Scientist: The target is a CSD domain-containing protein from unclassified Candidatus Omnitrophota, possibly just one domain of it: MQVGTISKIFHDGEYGKITTRNGQEAHFHKGCLWNTEFEELKEGQGVEFEIQPSYKGHLAFQIRLYIEEIGI

The starting antibody Fv, numbered sequentially along each chain, is: VH: QVQLQESGPGLVKPSETLSLTCSVSGASINDYHWIWIRQPAGKGLEWIGRFYYFEIKNYNPSLRSRVTMSVDTSKNQFSLKLTSVTAADTAVYYCARVVYDKVVRGNYLYWGQGTLVTVSS VL: DIQMTQSPATLSASVGDRVSITCRASQSVRSYLAWYQQKPGKAPKLLIYKASTLASGVPSRFSGSGSGSEFTLTISSLQPDDFAIYYCQQLYDPSLTFGQGTKVEIK

Colleague: All structures here, and all verdicts on whether binding rises, falls or holds, are computed rather than measured.

Scientist: Are heavy-chain I56S and Y100V together enhancing, neutral or detrimental?

Colleague: Detrimental, by prediction. In CDR-H3, Tyr100 lies against target Asn35, Thr36, Glu37 and Glu40, hydrogen-bonding to Glu40, while the shorter valine only grazes that loop. In CDR-H2, Ser56 gives up isoleucine's contact with target Cys32. Either loss could matter.

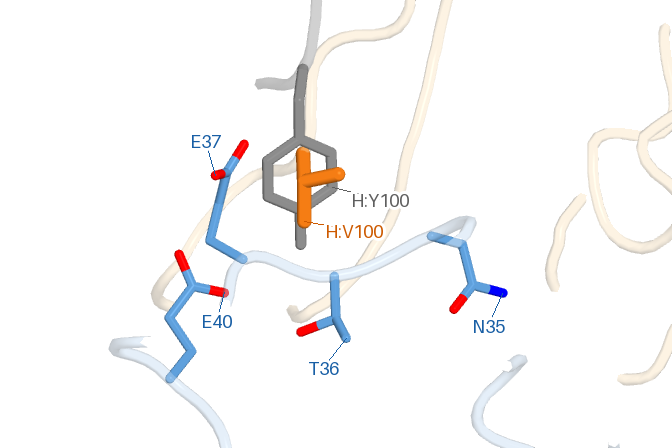
Heavy-chain Y100V beside target Asn35, Thr36, Glu37 and Glu40, with the old side chain gray, the new one orange and target residues blue. Only one of the repeated predictions is pictured each time, with dashes for its possible hydrogen bonds; the text follows the consensus of the predictions, so the two can differ.

Scientist: Would heavy-chain D31E with light-chain R30E bind any differently from the running best?

Colleague: Yes, more weakly in the model. Arg30 in CDR-L1 forms a salt bridge with target Glu48 and a hydrogen bond to the target's Leu65 backbone, and glutamate keeps neither. Heavy-chain Asp31 has little contact to lose, so I suspect the charge reversal, though heavy-chain Tyr100 also loses hold of target Glu40.

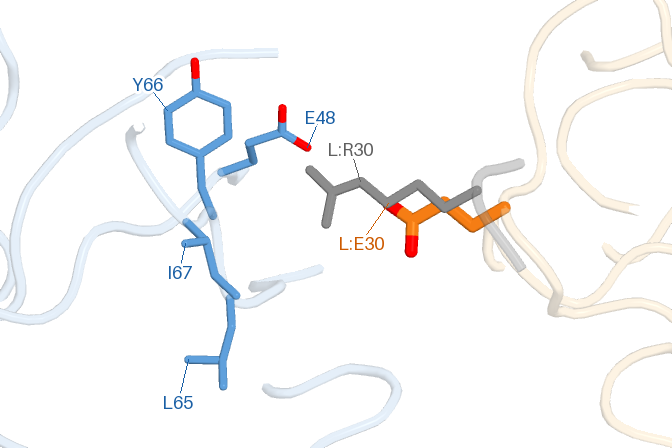
Light-chain R30E near target Glu48, Leu65, Tyr66 and Ile67.

Scientist: Would heavy-chain N58Y with light-chain D93W disrupt binding?

Colleague: No, predicted binding looks undisturbed. Heavy-chain position 58 trades a hydrogen bond to target Gln62 for packing against target Trp34. In CDR-L3, Trp93 rests against target Arg64 where aspartate made a salt bridge. Packing may compensate for the lost polar contacts.

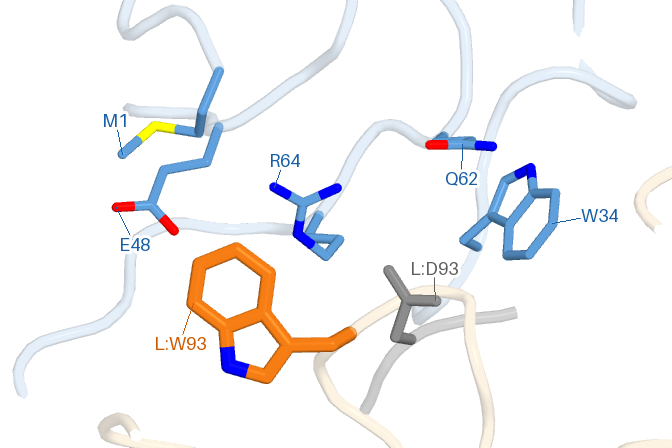
Light-chain D93W with target Trp34, Glu48, Gln62 and Arg64.

Scientist: After heavy-chain N107R and light-chain Y92L, how does the binder compare with the running best?

Colleague: It is predicted to bind far worse. Heavy-chain Asn107 normally hydrogen-bonds to target Asn35, while light-chain Tyr92 engages target Trp34, Glu48 and Arg64. The variant has no reliable pose, so I can't say which contacts fail.

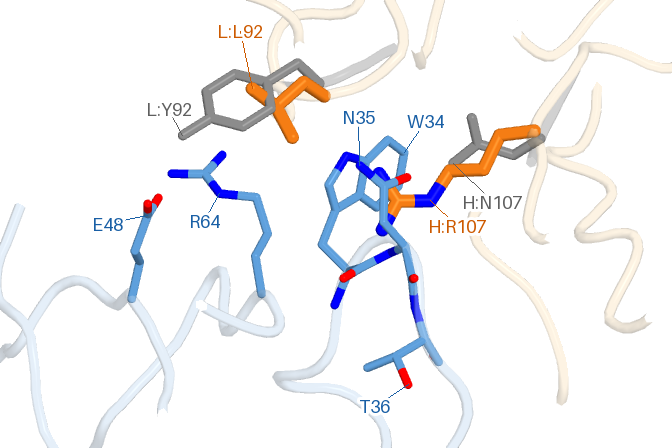
Light-chain Y92L and heavy-chain N107R, laid onto the earlier design's pose, near target Trp34, Asn35, Glu48 and Arg64.

Scientist: Do heavy-chain Y52E and Y100F improve affinity?

Colleague: No, predicted affinity drops. Phe100 still covers target Asn35, Thr36 and Glu37, but lacks the hydroxyl for bonding to Glu40. Heavy-chain Glu52 reaches target Gln62, abandoning tyrosine's packing on target Gly31. Either tyrosine may be missed.

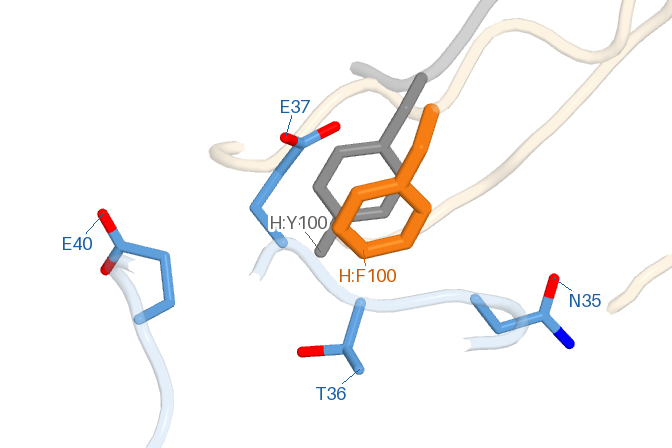
Heavy-chain Y100F beside target Asn35, Thr36, Glu37 and Glu40.

Scientist: How would light-chain L91P and D93F change the interaction?

Colleague: They are expected to weaken it greatly, and no trustworthy pose emerges. The light-chain Leu91 backbone hydrogen-bonds to target Trp34 and Asn35, and proline could distort that stretch of CDR-L3. Phe93 also removes the charge that pairs with target Arg64, but tryptophan was tolerated there, so proline is my suspect.

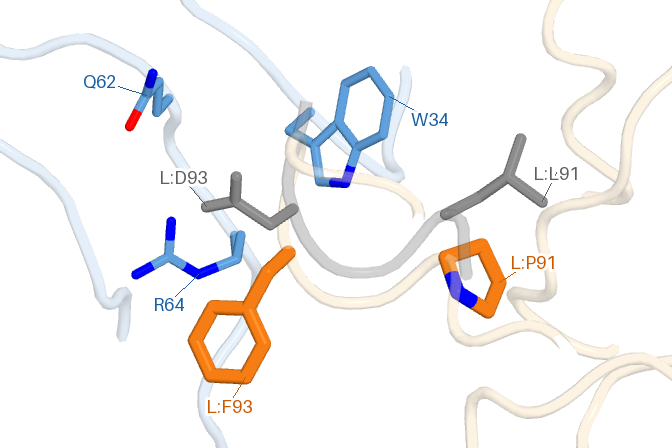
Light-chain D93F and L91P near target Trp34, Gln62 and Arg64.

Scientist: How would you classify heavy-chain I56V with Y100R?

Colleague: Neutral, as modelled. Arg100 loses tyrosine's bond to target Glu40, but forms a salt bridge with Glu37 and hydrogen-bonds to the Asn35 backbone, plausibly a fair exchange on this acidic patch. Heavy-chain position 56 shifts from target Cys32 to Gln52.

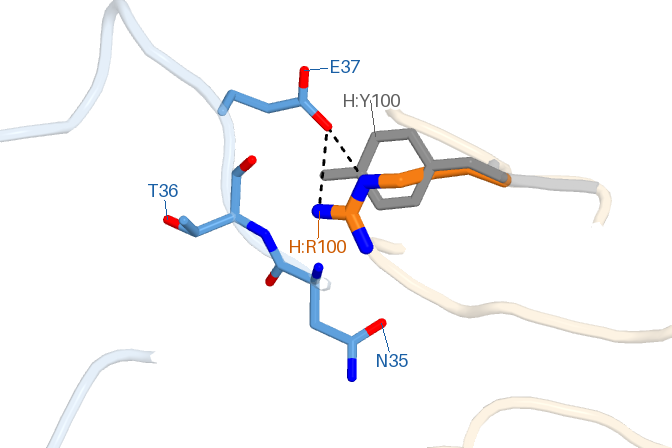
Heavy-chain Y100R near target Asn35, Thr36 and Glu37, with the old binder laid onto the new pose.

Scientist: Would heavy-chain K102R with light-chain D93M make any difference?

Colleague: Essentially none is predicted. Heavy-chain Lys102 only brushes the target, whereas arginine forms salt bridges with its Glu37 and Glu39. Light-chain Met93 replaces the salt bridge to target Arg64 with packing. Hydrogen bonds to target Asn35 disappear elsewhere, perhaps cancelling any gain.

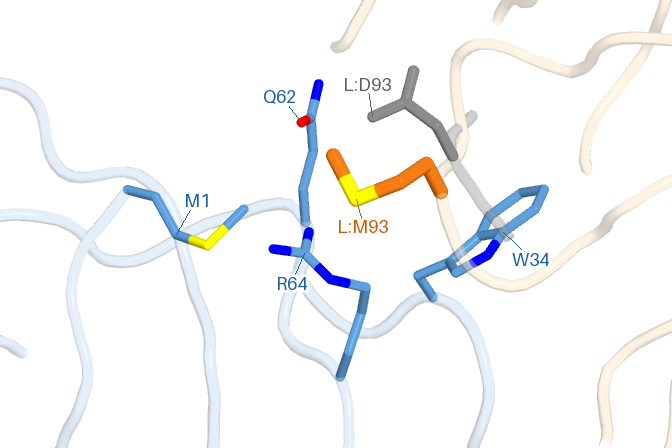
Light-chain D93M with target Met1, Trp34, Gln62 and Arg64.

Scientist: Would light-chain Y92E and D93L disturb binding?

Colleague: No, computed binding holds. The salt bridge to target Arg64 moves from light-chain position 93 to Glu92, while Leu93 packs against that arginine. As a possible cost, Glu92 sits near the like-charged target Glu48, which loses its bonds to light-chain Tyr92 and Arg30.

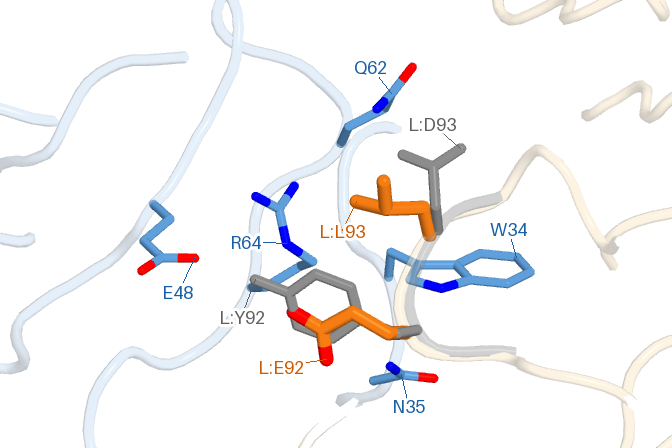
Light-chain Y92E and D93L near target Trp34, Glu48 and Arg64.

Scientist: How does a variant with heavy-chain R105G and N107L compare?

Colleague: It is predicted to bind comparably. Glycine forfeits Arg105's salt bridge with target Glu40. Leu107 cannot make asparagine's side-chain hydrogen bond to target Asn35, but nestles against Asn35 and Trp34, which may compensate. The starting design remains the running best.

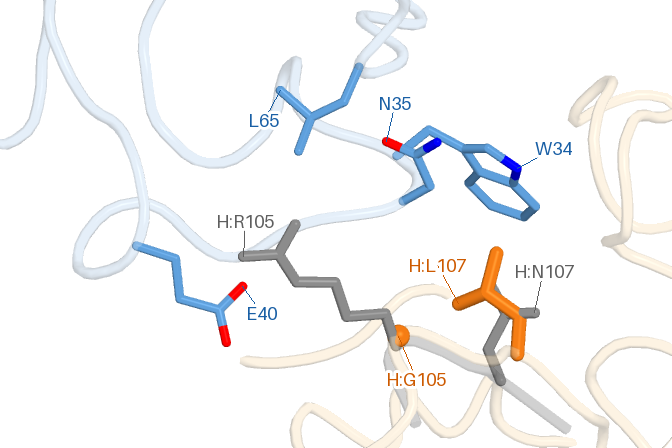
Heavy-chain N107L and R105G near target Trp34, Asn35 and Glu40.

Scientist: Do light-chain L91N and S95Q raise affinity?

Colleague: Yes, predicted affinity improves, and both mutations carry forward. Asn91 keeps leucine's backbone bonds to target Trp34 and Asn35, and neither serine nor glutamine at 95 makes steady contact. The benefit may be indirect: heavy-chain Asn107 gains packing and a backbone bond with target Asn35, and heavy-chain His33 bonds to the target's Gly31 backbone. Light-chain Asp93 loses its salt bridge, however.

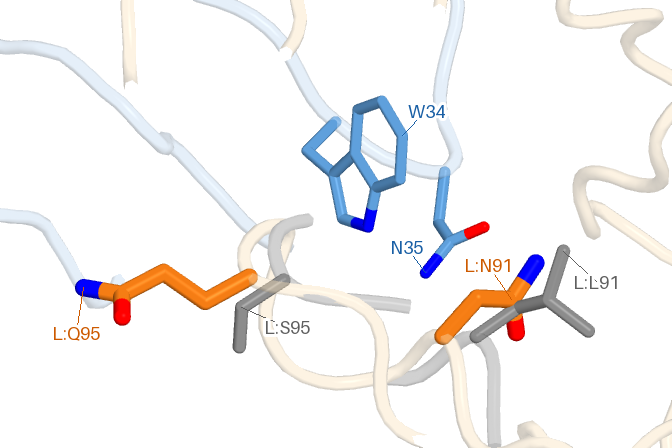
Light-chain L91N and S95Q near target Trp34 and Asn35.

Scientist: What would heavy-chain N58E and Y100R do to the interaction?

Colleague: Weaken it greatly, the prediction says. Glu58 turns a marginal contact with target Gln62 into a hydrogen bond, and Arg100 again leaves target Glu40 for a salt bridge with Glu37. Those contacts don't explain the drop, especially as Arg100 was tolerated earlier. It may matter that heavy-chain Asn107 loses its new grip on target Asn35.

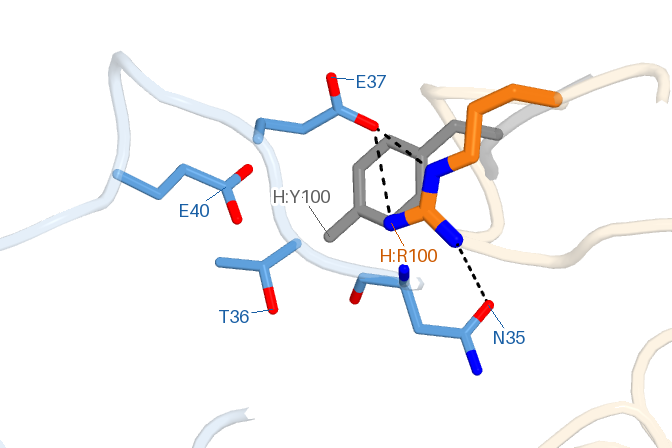
Heavy-chain Y100R beside target Asn35, Thr36, Glu37 and Glu40.

Scientist: Is heavy-chain Y100M with light-chain L96F enhancing, neutral or detrimental?

Colleague: Strongly detrimental in the model. Of tyrosine's broad footprint, Met100 retains only target Asn35, and heavy-chain Asn107 again loosens from that residue. Light-chain Phe96 merely skims target Trp34, as leucine does. The shrunken CDR-H3 contact seems the likelier cause.

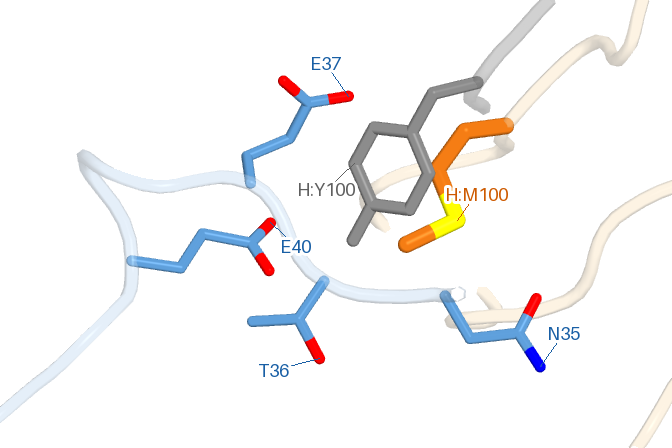
Heavy-chain Y100M beside target Asn35, Thr36, Glu37 and Glu40.

Scientist: Would heavy-chain R105K with light-chain Y92E bind differently from the running best?

Colleague: Yes, more strongly by prediction, so both are kept. Glu92 swaps tyrosine's packing and hydrogen bonds for a salt bridge with target Arg64, despite the nearby target Glu48. Lys105 only grazes target Glu40, where arginine made a salt bridge. Restoring a charged partner for Arg64 may help, but Y92E was part of a neutral pair earlier, so context seems to matter.

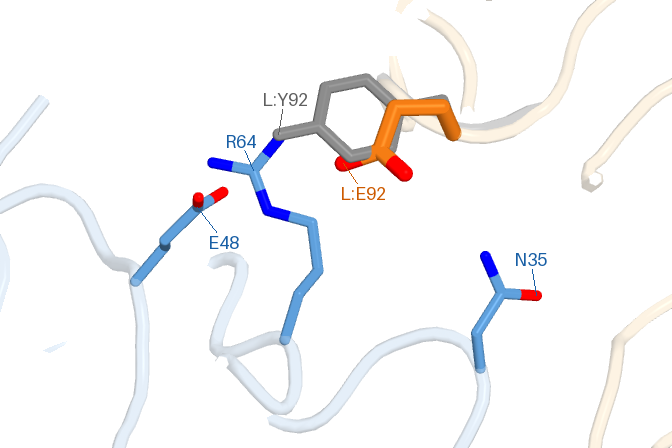
Light-chain Y92E with target Asn35, Glu48 and Arg64.

Scientist: Would heavy-chain Y52L with light-chain E92W disrupt binding?

Colleague: Yes, modelled binding suffers. Light-chain Trp92 packs against target Arg64 and makes backbone bonds to it and Trp34, but gives up the salt bridge. Heavy-chain Tyr52 now spans target His29, Lys30 and Gly31, while leucine scarcely reaches Gly31. Either loss could be responsible.

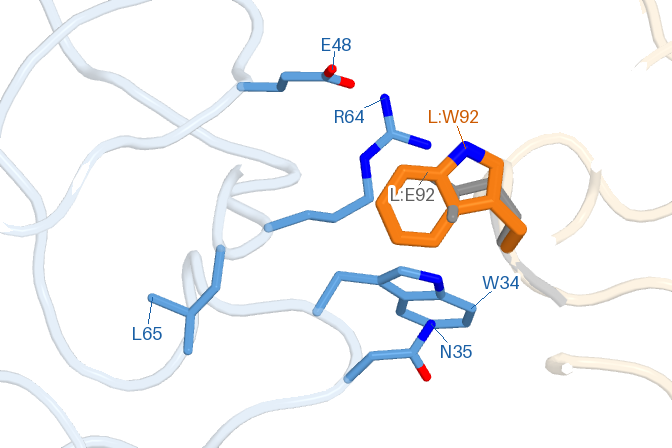
Light-chain E92W near target Trp34, Asn35, Glu48 and Arg64.

Scientist: Following heavy-chain I56A and Y100H, how does the binder compare?

Colleague: Its predicted binding is far worse. Ala56 gains a backbone bond to target Gln52 but loses isoleucine's packing on target His29. His100 keeps only target Glu37 from tyrosine's footprint. Both side chains shrink, probably leaving the surface less well covered.

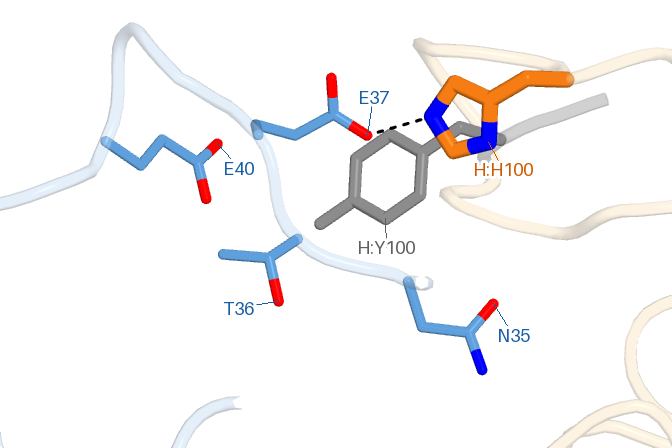
Heavy-chain Y100H beside target Asn35, Thr36, Glu37 and Glu40.

Scientist: Does heavy-chain R50Y with light-chain D93V improve affinity?

Colleague: Yes, computed affinity improves, making this the running best. Light-chain Asp93 has only glancing contacts by now, whereas valine packs against target Arg64. Heavy-chain Tyr50 leaves arginine's place on target Trp34 and lightly touches Phe61 and Gln62. Meanwhile, heavy-chain His33 regains target Trp34, and light-chain Gln95 hydrogen-bonds to target Gln62. The gain may be spread across these adjustments.

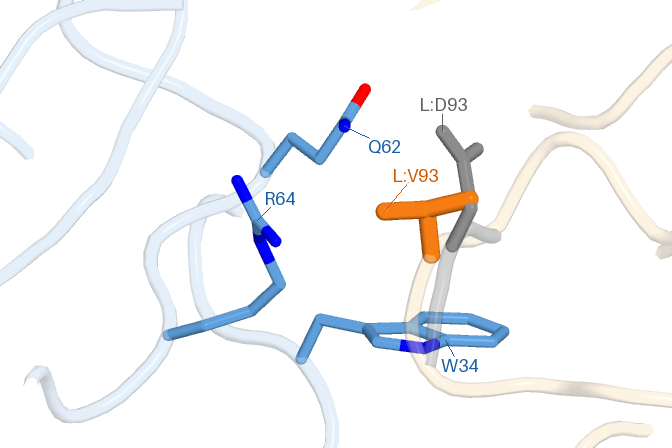
Light-chain D93V with target Trp34, Gln62 and Arg64.

Scientist: How would heavy-chain N107P with light-chain L96V change the interaction?

Colleague: It would weaken it greatly, according to the prediction. Pro107 still touches target Asn35, but has neither a backbone NH nor a polar side chain, and asparagine's hydrogen bonds vanish. Heavy-chain Tyr100 also loses target Glu40, while light-chain Val96 gives up only a faint contact with target Trp34. Since Leu107 was tolerated earlier, proline may be distorting the loop.

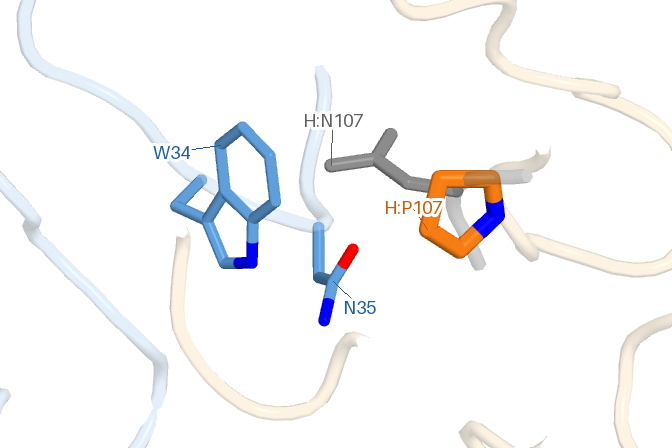
Heavy-chain N107P beside target Trp34 and Asn35.

Scientist: Which design is best overall?

Colleague: The one with heavy-chain R50Y and R105K plus light-chain L91N, Y92E, D93V and S95Q. It is predicted to bind far better than the start, with a confidently modelled interface: VH: QVQLQESGPGLVKPSETLSLTCSVSGASINDYHWIWIRQPAGKGLEWIGYFYYFEIKNYNPSLRSRVTMSVDTSKNQFSLKLTSVTAADTAVYYCARVVYDKVVKGNYLYWGQGTLVTVSS VL: DIQMTQSPATLSASVGDRVSITCRASQSVRSYLAWYQQKPGKAPKLLIYKASTLASGVPSRFSGSGSGSEFTLTISSLQPDDFAIYYCQQNEVPQLTFGQGTKVEIK

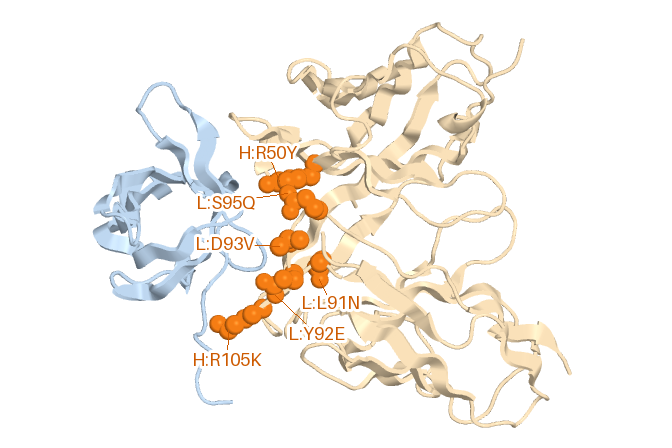
The whole final complex, with the target pale blue, the binder pale orange and side chains that differ from the start as orange spheres.

Scientist: So what does this target want from a binder?

Colleague: Mutations came in pairs, so individual preferences are inferences. The predictions favor enclosing target Trp34 and Asn35, with packing from heavy-chain His33 and Val98 and light-chain Tyr32 and Pro94, and hydrogen bonds from heavy-chain Asn107 and the light-chain Asn91 backbone.

At target Glu37 and Glu40, they favor tyrosine at heavy-chain 100, for its broad ring and hydroxyl, supported by positive side chains at 102 and 105. In the final model, Lys102 pairs with Glu37 and Lys105 with Glu40. Target Arg64 suits an acid at light-chain 92 beside a hydrophobic residue at 93, and the target's His29 to Cys32 stretch suits bulky groups such as heavy-chain Tyr52 and Ile56.

The predictions argue against proline at light-chain 91 or heavy-chain 107, an acid replacing light-chain Arg30, and shrinking heavy-chain Tyr100. Even an added salt bridge brings no assured gain, particularly when the hold on target Asn35 loosens.